# Mutating a nanobody against Herpetosiphon glutaredoxin

Target, glutaredoxin from Herpetosiphon: MDWQLYMRPGCHLCDEAEQWLEALAHEFQAQLVCINILDDITVYERYKYKIPVLQIAAQSWYYPFNETTIRNALNSIPNPNQGV

Starting nanobody, numbered sequentially: QVQLVESGGGVVQPGRSLRLSCAASGSTSSIYSMGWYRQAPGKQRELVASIRVADGSTNYADSVKGRFTISRDNSKNTMYLQMNSLKPEDTAVYYCYAKLEDLNPTGTTIRITYWGQGTQVTVSS

In silico complex, binder last:
Amino acid sequence: MDWQLYMRPGCHLCDEAEQWLEALAHEFQAQLVCINILDDITVYERYKYKIPVLQIAAQSWYYPFNETTIRNALNSIPNPNQGV
Amino acid sequence: QVQLVESGGGVVQPGRSLRLSCAASGSTSSIYSMGWYRQAPGKQRELVASIRVADGSTNYADSVKGRFTISRDNSKNTMYLQMNSLKPEDTAVYYCYAKLEDLNPTGTTIRITYWGQGTQVTVSS
Repeated sequence: MDWQLYMRPGCHLCDEAEQWLEALAHEFQAQLVCINILDDITVYERYKYKIPVLQIAAQSWYYPFNETTIRNALNSIPNPNQGV
Repeated sequence: QVQLVESGGGVVQPGRSLRLSCAASGSTSSIYSMGWYRQAPGKQRELVASIRVADGSTNYADSVKGRFTISRDNSKNTMYLQMNSLKPEDTAVYYCYAKLEDLNPTGTTIRITYWGQGTQVTVSS
């Protein structure tokens, strides 16, 4: 299951989140996909004031979040990579 | 799709050297960055080193600066980590990764990370 990180170039909070998220996704046998919001006006309008935004299945996390927050959330659900 | 295969791990004495290799295959032309993470037992994963394809710029964790060197060969399909002056705290599973830039079906730029299966490095007397 893909984890989606909405981001833009030049966002240092996004860069920090991407770094620890790519390793965490690997631990949970998931693939992190980073989505550049600048390339699509619909995506940009949705997220322009909210990035970084992490989406896993039906759940979204808006900053602030960190590795501990996400790890705890994932450990509290039975199949985070298969959720709806 | 990209596959990554690590090799070169093993058991060595403190102060010695190892050279890890990471061979990439598949759709490798869109790789823009490669690097290494490591994970010791009971510890969180740590970025060790990375290299950008376009300009060859490198980044290192403070704990390995001056001892480890990341490089790519002329084929662009293999990345190396030269690990000198190894210490017991370098003991870990080392994972290579590759980051690709691509377009999703709607034309939005995405970045995707592929991982190798890991190679064990053990530094002990």

All structures and binding changes here are computed predictions, not measurements.

## Round 1: R111→E/Y114→F

Problem: In the binder's CDR3, R111 forms a salt bridge with target E18 and backbone hydrogen bonding with C34, while Y114 grazes target Q31. Is predicted binding impaired by R111→E/Y114→F?

Solution: Yes, impaired, so the starting design stays. No reliable pose emerges. Glutamate may repel target E18, though the mutations are not tested separately.

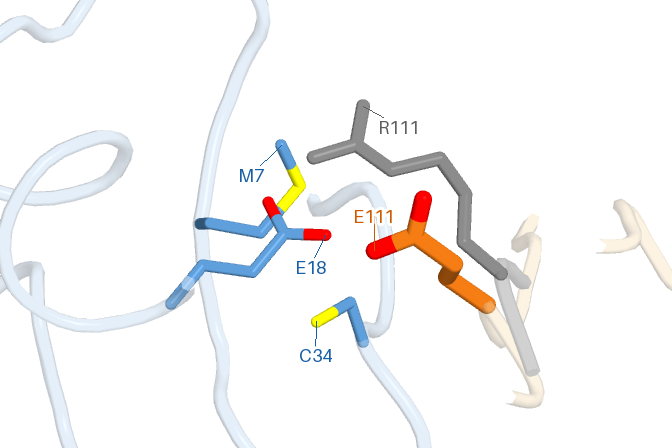
R111→E overlaid on the earlier pose near target M7, E18 and C34, with the old side chain gray, the new orange and target residues blue. Only one of the repeated predictions is pictured each time, with dashes for its possible hydrogen bonds; some don't hold up in repeat predictions, and the text doesn't count them.

## Round 2: T108→I

Problem: CDR3's T108 brushes target I35, N36, D39 and D40. The claim is that T108→I would impair recognition. True?

Solution: Not true; predicted recognition improves, and I108 is kept. It rests against target D39 and D40, while binder T109 settles against N36. The larger nonpolar side chain probably fits this surface more closely.

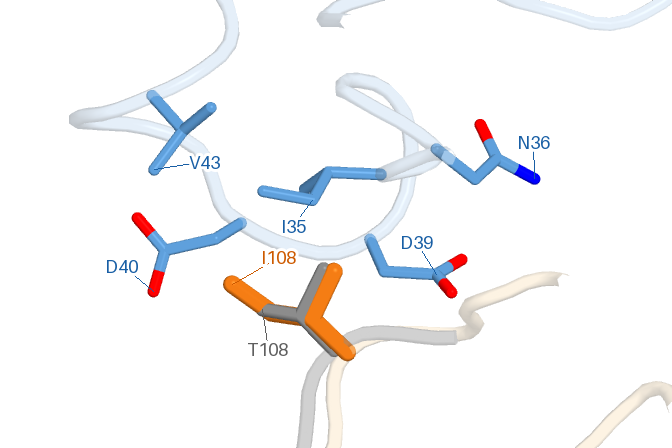
T108→I near target N36, D39 and D40.

## Round 3: R111→K

Problem: Binder R111 pairs with target E18 and C34. Would R111→K improve on the best design so far?

Solution: Probably not; predicted binding looks unchanged, so arginine stays. Lysine preserves both interactions and lies against target M7 and C34. Either positive side chain seems sufficient.

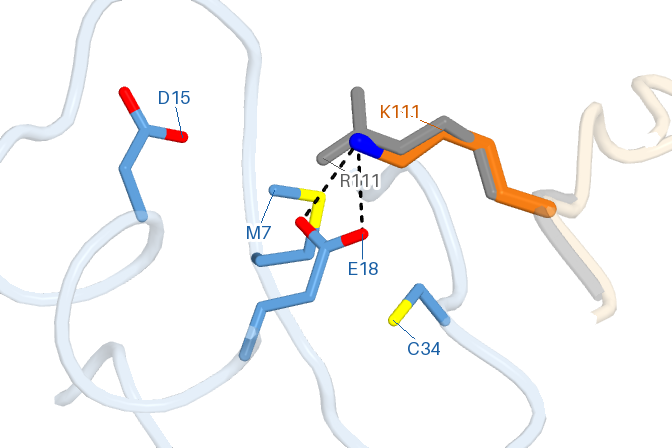
R111→K near target M7, E18 and C34.

## Round 4: Y32→T/R111→G

Problem: CDR1's Y32 skims target E18, the salt-bridge partner of binder R111. Is predicted binding better after Y32→T/R111→G, or not?

Solution: Not. It's far worse, and the pair is dropped. The pose is uncertain. Glycine removes the charge and may loosen the backbone, but Y32→T could also contribute.

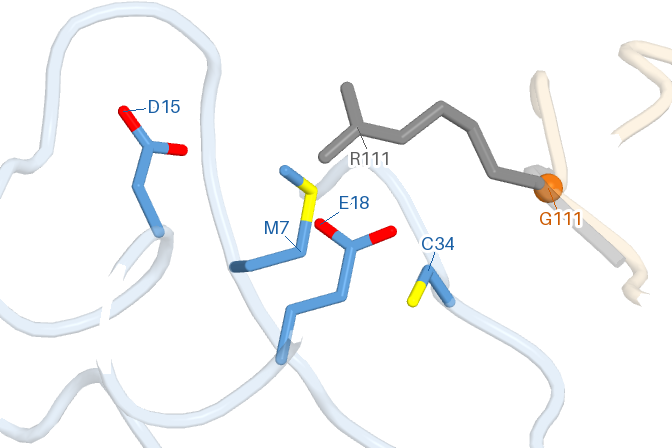
R111→G near target M7, E18 and C34.

## Round 5: I31→L

Problem: CDR1's I31 has no lasting target contact. Is I31→L expected to be affinity-enhancing or affinity-reducing?

Solution: Expected to be enhancing, and it carries forward. Leucine makes no steady contact either, so the contacts do not explain the gain.

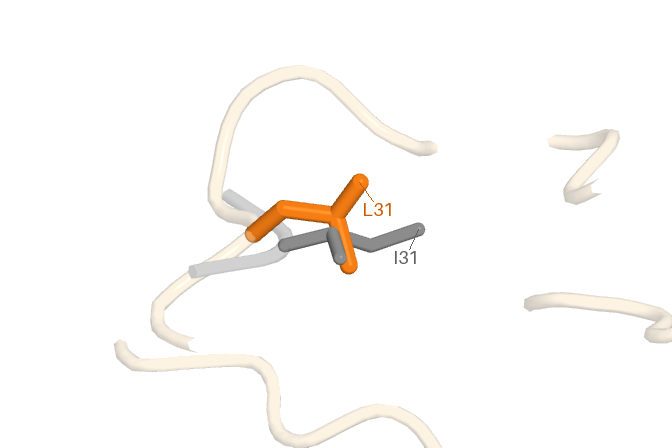
I31→L, with no target residue close enough to draw.

## Round 6: A54→S

Problem: CDR2's A54 makes no consistent target contact. How is predicted binding affected by A54→S?

Solution: It isn't, really, so alanine remains. The added hydroxyl finds no steady partner on the target.

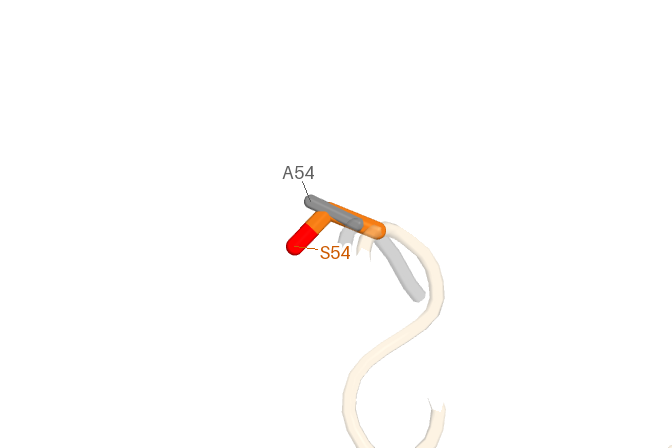
A54→S, with no target residue nearby.

## Round 7: N104→D

Problem: CDR3's N104 lacks a stable target contact. Is predicted binding impaired by N104→D?

Solution: No, it's preserved, but the mutation is not adopted. Aspartate also stays unengaged, which probably makes its charge harmless.

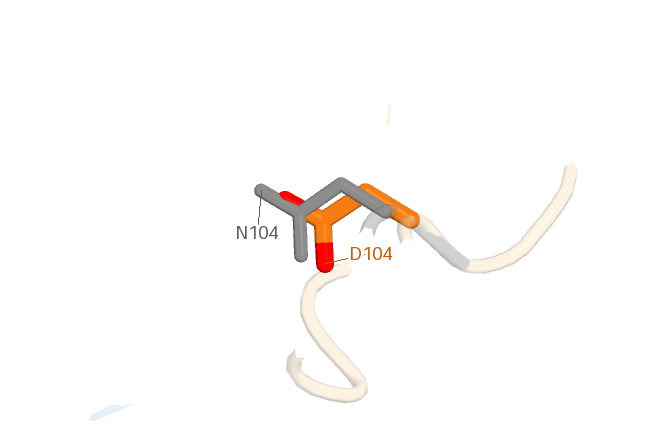
N104→D, with no target residue in range.

## Round 8: R111→E/Y114→F

Problem: Binder R111 still engages target E18 and C34, and Y114 grazes Q31. With I108 and L31 now in the binder, R111→E/Y114→F would impair recognition. True?

Solution: True; predicted recognition is severely impaired, and the pair is discarded. Again there is no dependable pose, consistent with repulsion from target E18.

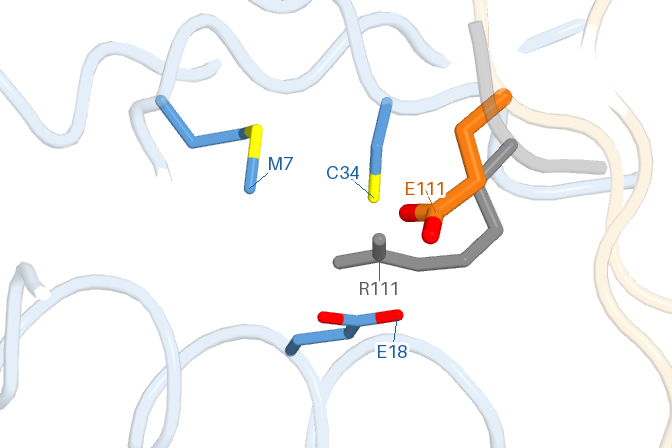
R111→E near target M7, E18 and C34.

## Round 9: T109→S/T113→I

Problem: CDR3's T109 nestles against target N36 and hydrogen-bonds with N36 and D39. Binder T113 brushes target E22, Q31 and L32. Would T109→S/T113→I make the binder better?

Solution: Probably not; predicted binding looks worse, so both threonines stay. S109 keeps the hydrogen bonds but loses the snug fit against target N36, while I113 presses on E22. Binder Y37 loses packing with target E22 and A23, and binder K99 loses its bridge to E18, suggesting a disturbed fit along that helix.

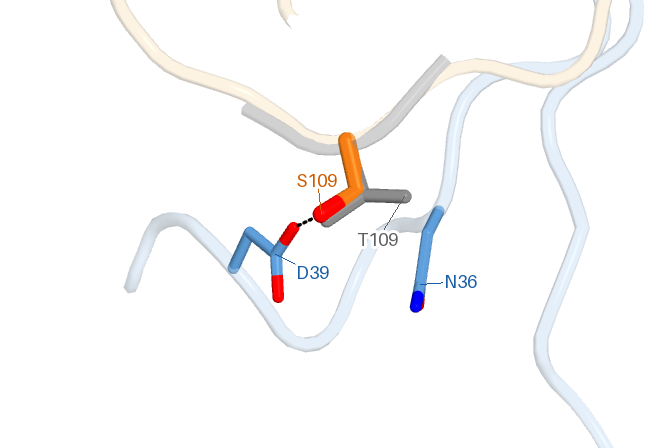
T109→S near target N36 and D39.

## Round 10: Y114→W

Problem: Binder Y114 only skims target Q31. Is predicted binding better after Y114→W, or not?

Solution: Not better; unchanged, and tyrosine stays. Tryptophan also just skims Q31, so its larger ring seems to add little, although binder T113 gains a backbone hydrogen bond to that residue.

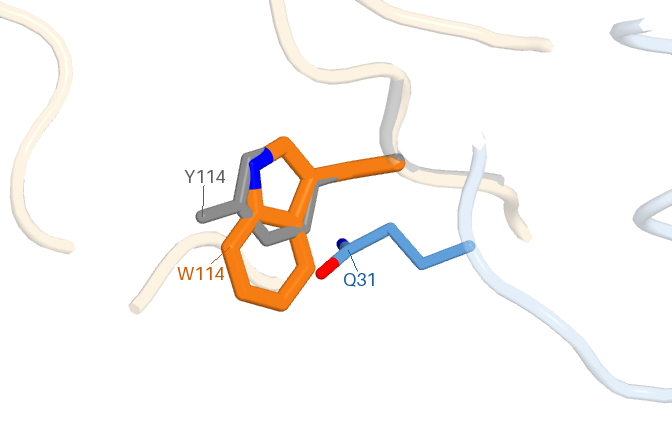
Y114→W near target Q31.

## Round 11: K99→N

Problem: CDR3's K99 forms salt bridges with target E18 and E22. Is K99→N expected to enhance or reduce affinity?

Solution: Expected to reduce it sharply, so lysine remains. No trustworthy pose results. Short, neutral asparagine presumably cannot satisfy these helical glutamates.

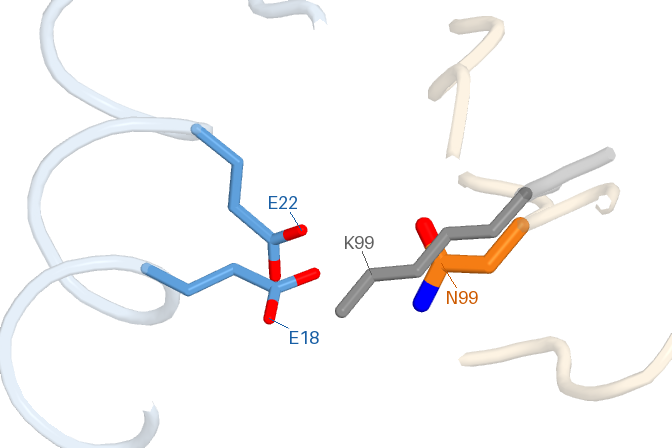
K99→N near target E18 and E22.

## Round 12: I108→T/T109→R

Problem: Binder I108 rests against target D39 and D40, and binder T109 engages N36 and D39. How is predicted binding affected by I108→T/T109→R?

Solution: Hardly at all; the best design so far stands. T108 retains packing only with target D39. R109 keeps the backbone bonds and N36 packing and forms a salt bridge with D39, while binder T113 gains a backbone bond to Q31. These gains may offset losing isoleucine.

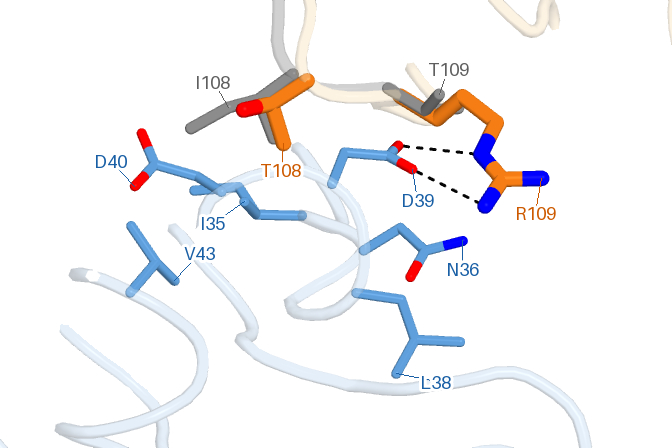
I108→T/T109→R near target N36, D39 and D40.

## Round 13: T109→S/Y114→M

Problem: Binder T109 engages target N36 and D39, while Y114 grazes Q31. Is predicted binding impaired by T109→S/Y114→M?

Solution: Yes, impaired, and neither is kept. M114 still grazes target Q31, and S109 again keeps its hydrogen bonds but loses N36 packing. Threonine's methyl group may matter, though serine is never tested alone.

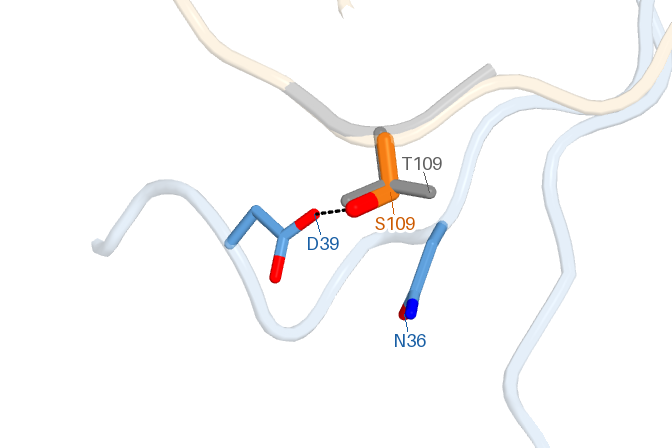
T109→S beside target N36 and D39.

## Round 14: I108→L/T113→H

Problem: Binder I108 lies against target D39 and D40, and T113 lightly touches E22, Q31 and L32. I108→L/T113→H would impair recognition. True?

Solution: True; predicted recognition is greatly impaired, so the pair is dropped. Without a reliable pose, the cause is unclear. Histidine may crowd the target, or leucine's different branching may fit poorly.

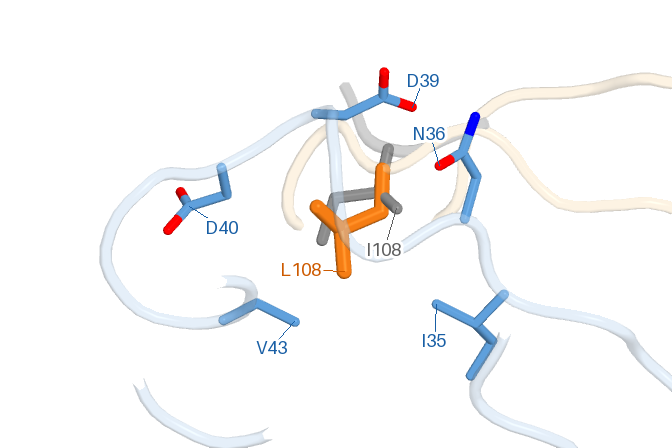
I108→L near target N36, D39 and D40.

## Round 15: L103→K/I110→L

Problem: CDR3's L103 has no steady target contact, while I110 sits against target V33 and I35. Would L103→K/I110→L make the binder better?

Solution: Probably, yes, by a large predicted margin, and both carry forward. K103 forms a salt bridge with target D39, L110 keeps the hydrophobic contacts, and binder T113 gains backbone bonds with target Q31 and L32. Charge pairing and closer strand alignment may both help; neither mutation is isolated.

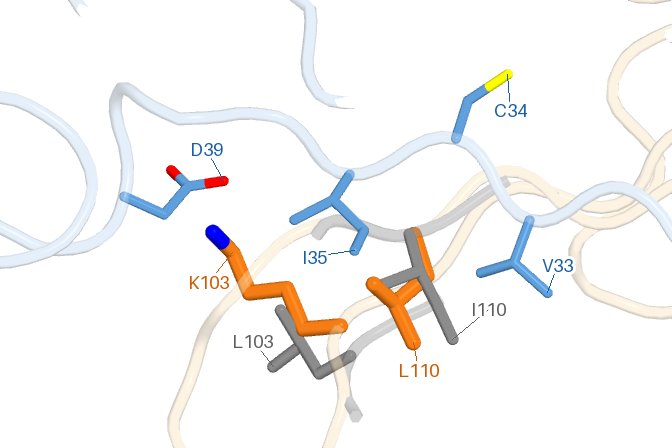
L103→K/I110→L near target V33, I35 and D39.

## Round 16: N104→D/I112→V

Problem: Binder N104 has no lasting contact, and CDR3's I112 leans on target Q31 and V33. Is predicted binding better after N104→D/I112→V, or not?

Solution: Not better; unchanged, so the pair is set aside. D104 remains unengaged, V112 keeps both contacts, and binder R45 gains packing against target E27. Valine appears large enough here.

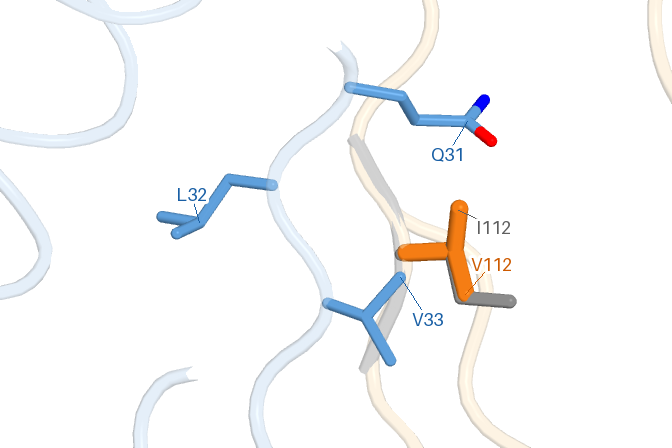
I112→V near target Q31, L32 and V33.

## Round 17: Y97→V/I112→V

Problem: CDR3's Y97 brushes target E22, and I112 contacts Q31 and V33. Is Y97→V/I112→V expected to be affinity-enhancing or affinity-reducing?

Solution: Expected to be enhancing, and both are kept. V97 has no steady contact, V112 holds its partners, and binder T113 now rests against target E22. Since I112→V brings no gain in round 16, Y97→V is the likelier contributor, perhaps by making room near the helix.

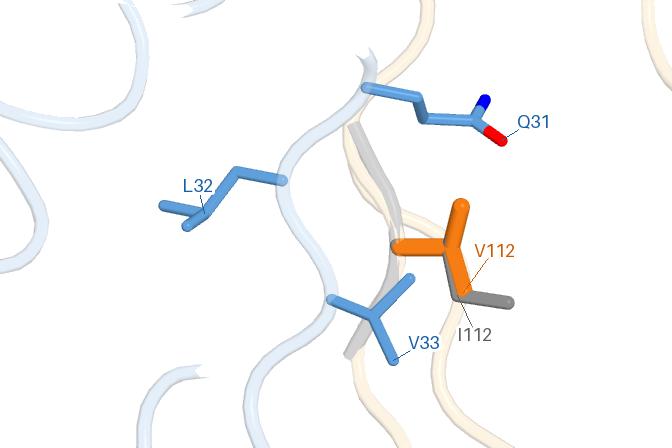
I112→V beside target Q31, L32 and V33.

## Round 18: I108→N/T113→I

Problem: Binder I108 contacts target D39 and D40. Binder T113 meets target E22 and makes backbone bonds with Q31 and L32. How is predicted binding affected by I108→N/T113→I?

Solution: Negatively, and strongly so; neither is kept. N108 only brushes the target, I113 loses the L32 bond, and binder Y37 loses packing with target A23. Looser contact at 108 and extra bulk at 113 may both contribute.

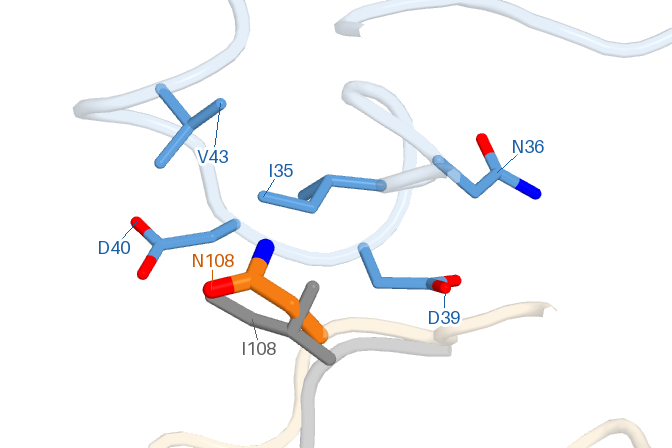
I108→N near target N36, D39 and D40.

## What the target wants

The best design overall comes from round 17 and carries I31→L/Y97→V/L103→K/T108→I/I110→L/I112→V. Its modelled interface is confident, and its predicted binding is far better than the start's.

Final sequence: QVQLVESGGGVVQPGRSLRLSCAASGSTSSLYSMGWYRQAPGKQRELVASIRVADGSTNYADSVKGRFTISRDNSKNTMYLQMNSLKPEDTAVYYCVAKLEDKNPTGITLRVTYWGQGTQVTVSS

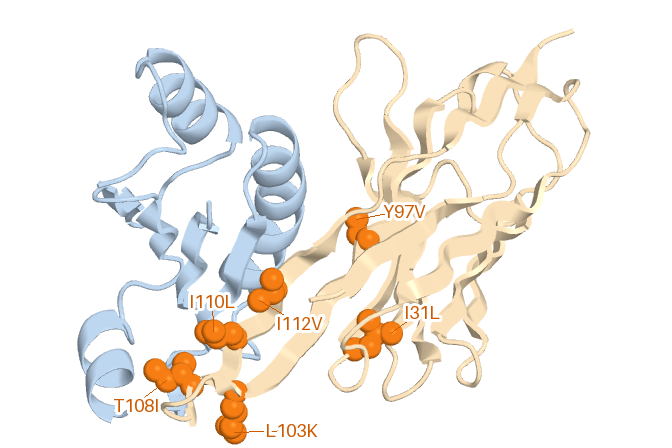
The final complex, with the target pale blue, the binder pale orange and side chains that differ from the start as orange spheres.

The predictions favor positive binder side chains facing the target's acids: K99 at E18 and E22, arginine or lysine at 111 by E18, and K103 at D39.

They also favor CDR3 running along the target's Q31–N36 strand, with backbone bonds from binder 109, 111 and 113. Aliphatic binder residues at 110 and 112 cover target V33 and its neighbors, and isoleucine at 108 covers D39 and D40. Threonine suits 109, with arginine a possible alternative. Binder L31 and V97 are favored without steady target contact.

Framework residues Y37, R45, L47, Y95 and W115 cover the target's Q19–H26 helical face, though no round tests them.

The predictions argue against removing positive charge at binder 99 or 111. Serine at 109, leucine or asparagine at 108, and bulkier residues at 113 also look unfavorable, although, like the charge losses at 111, they appear only in paired mutations.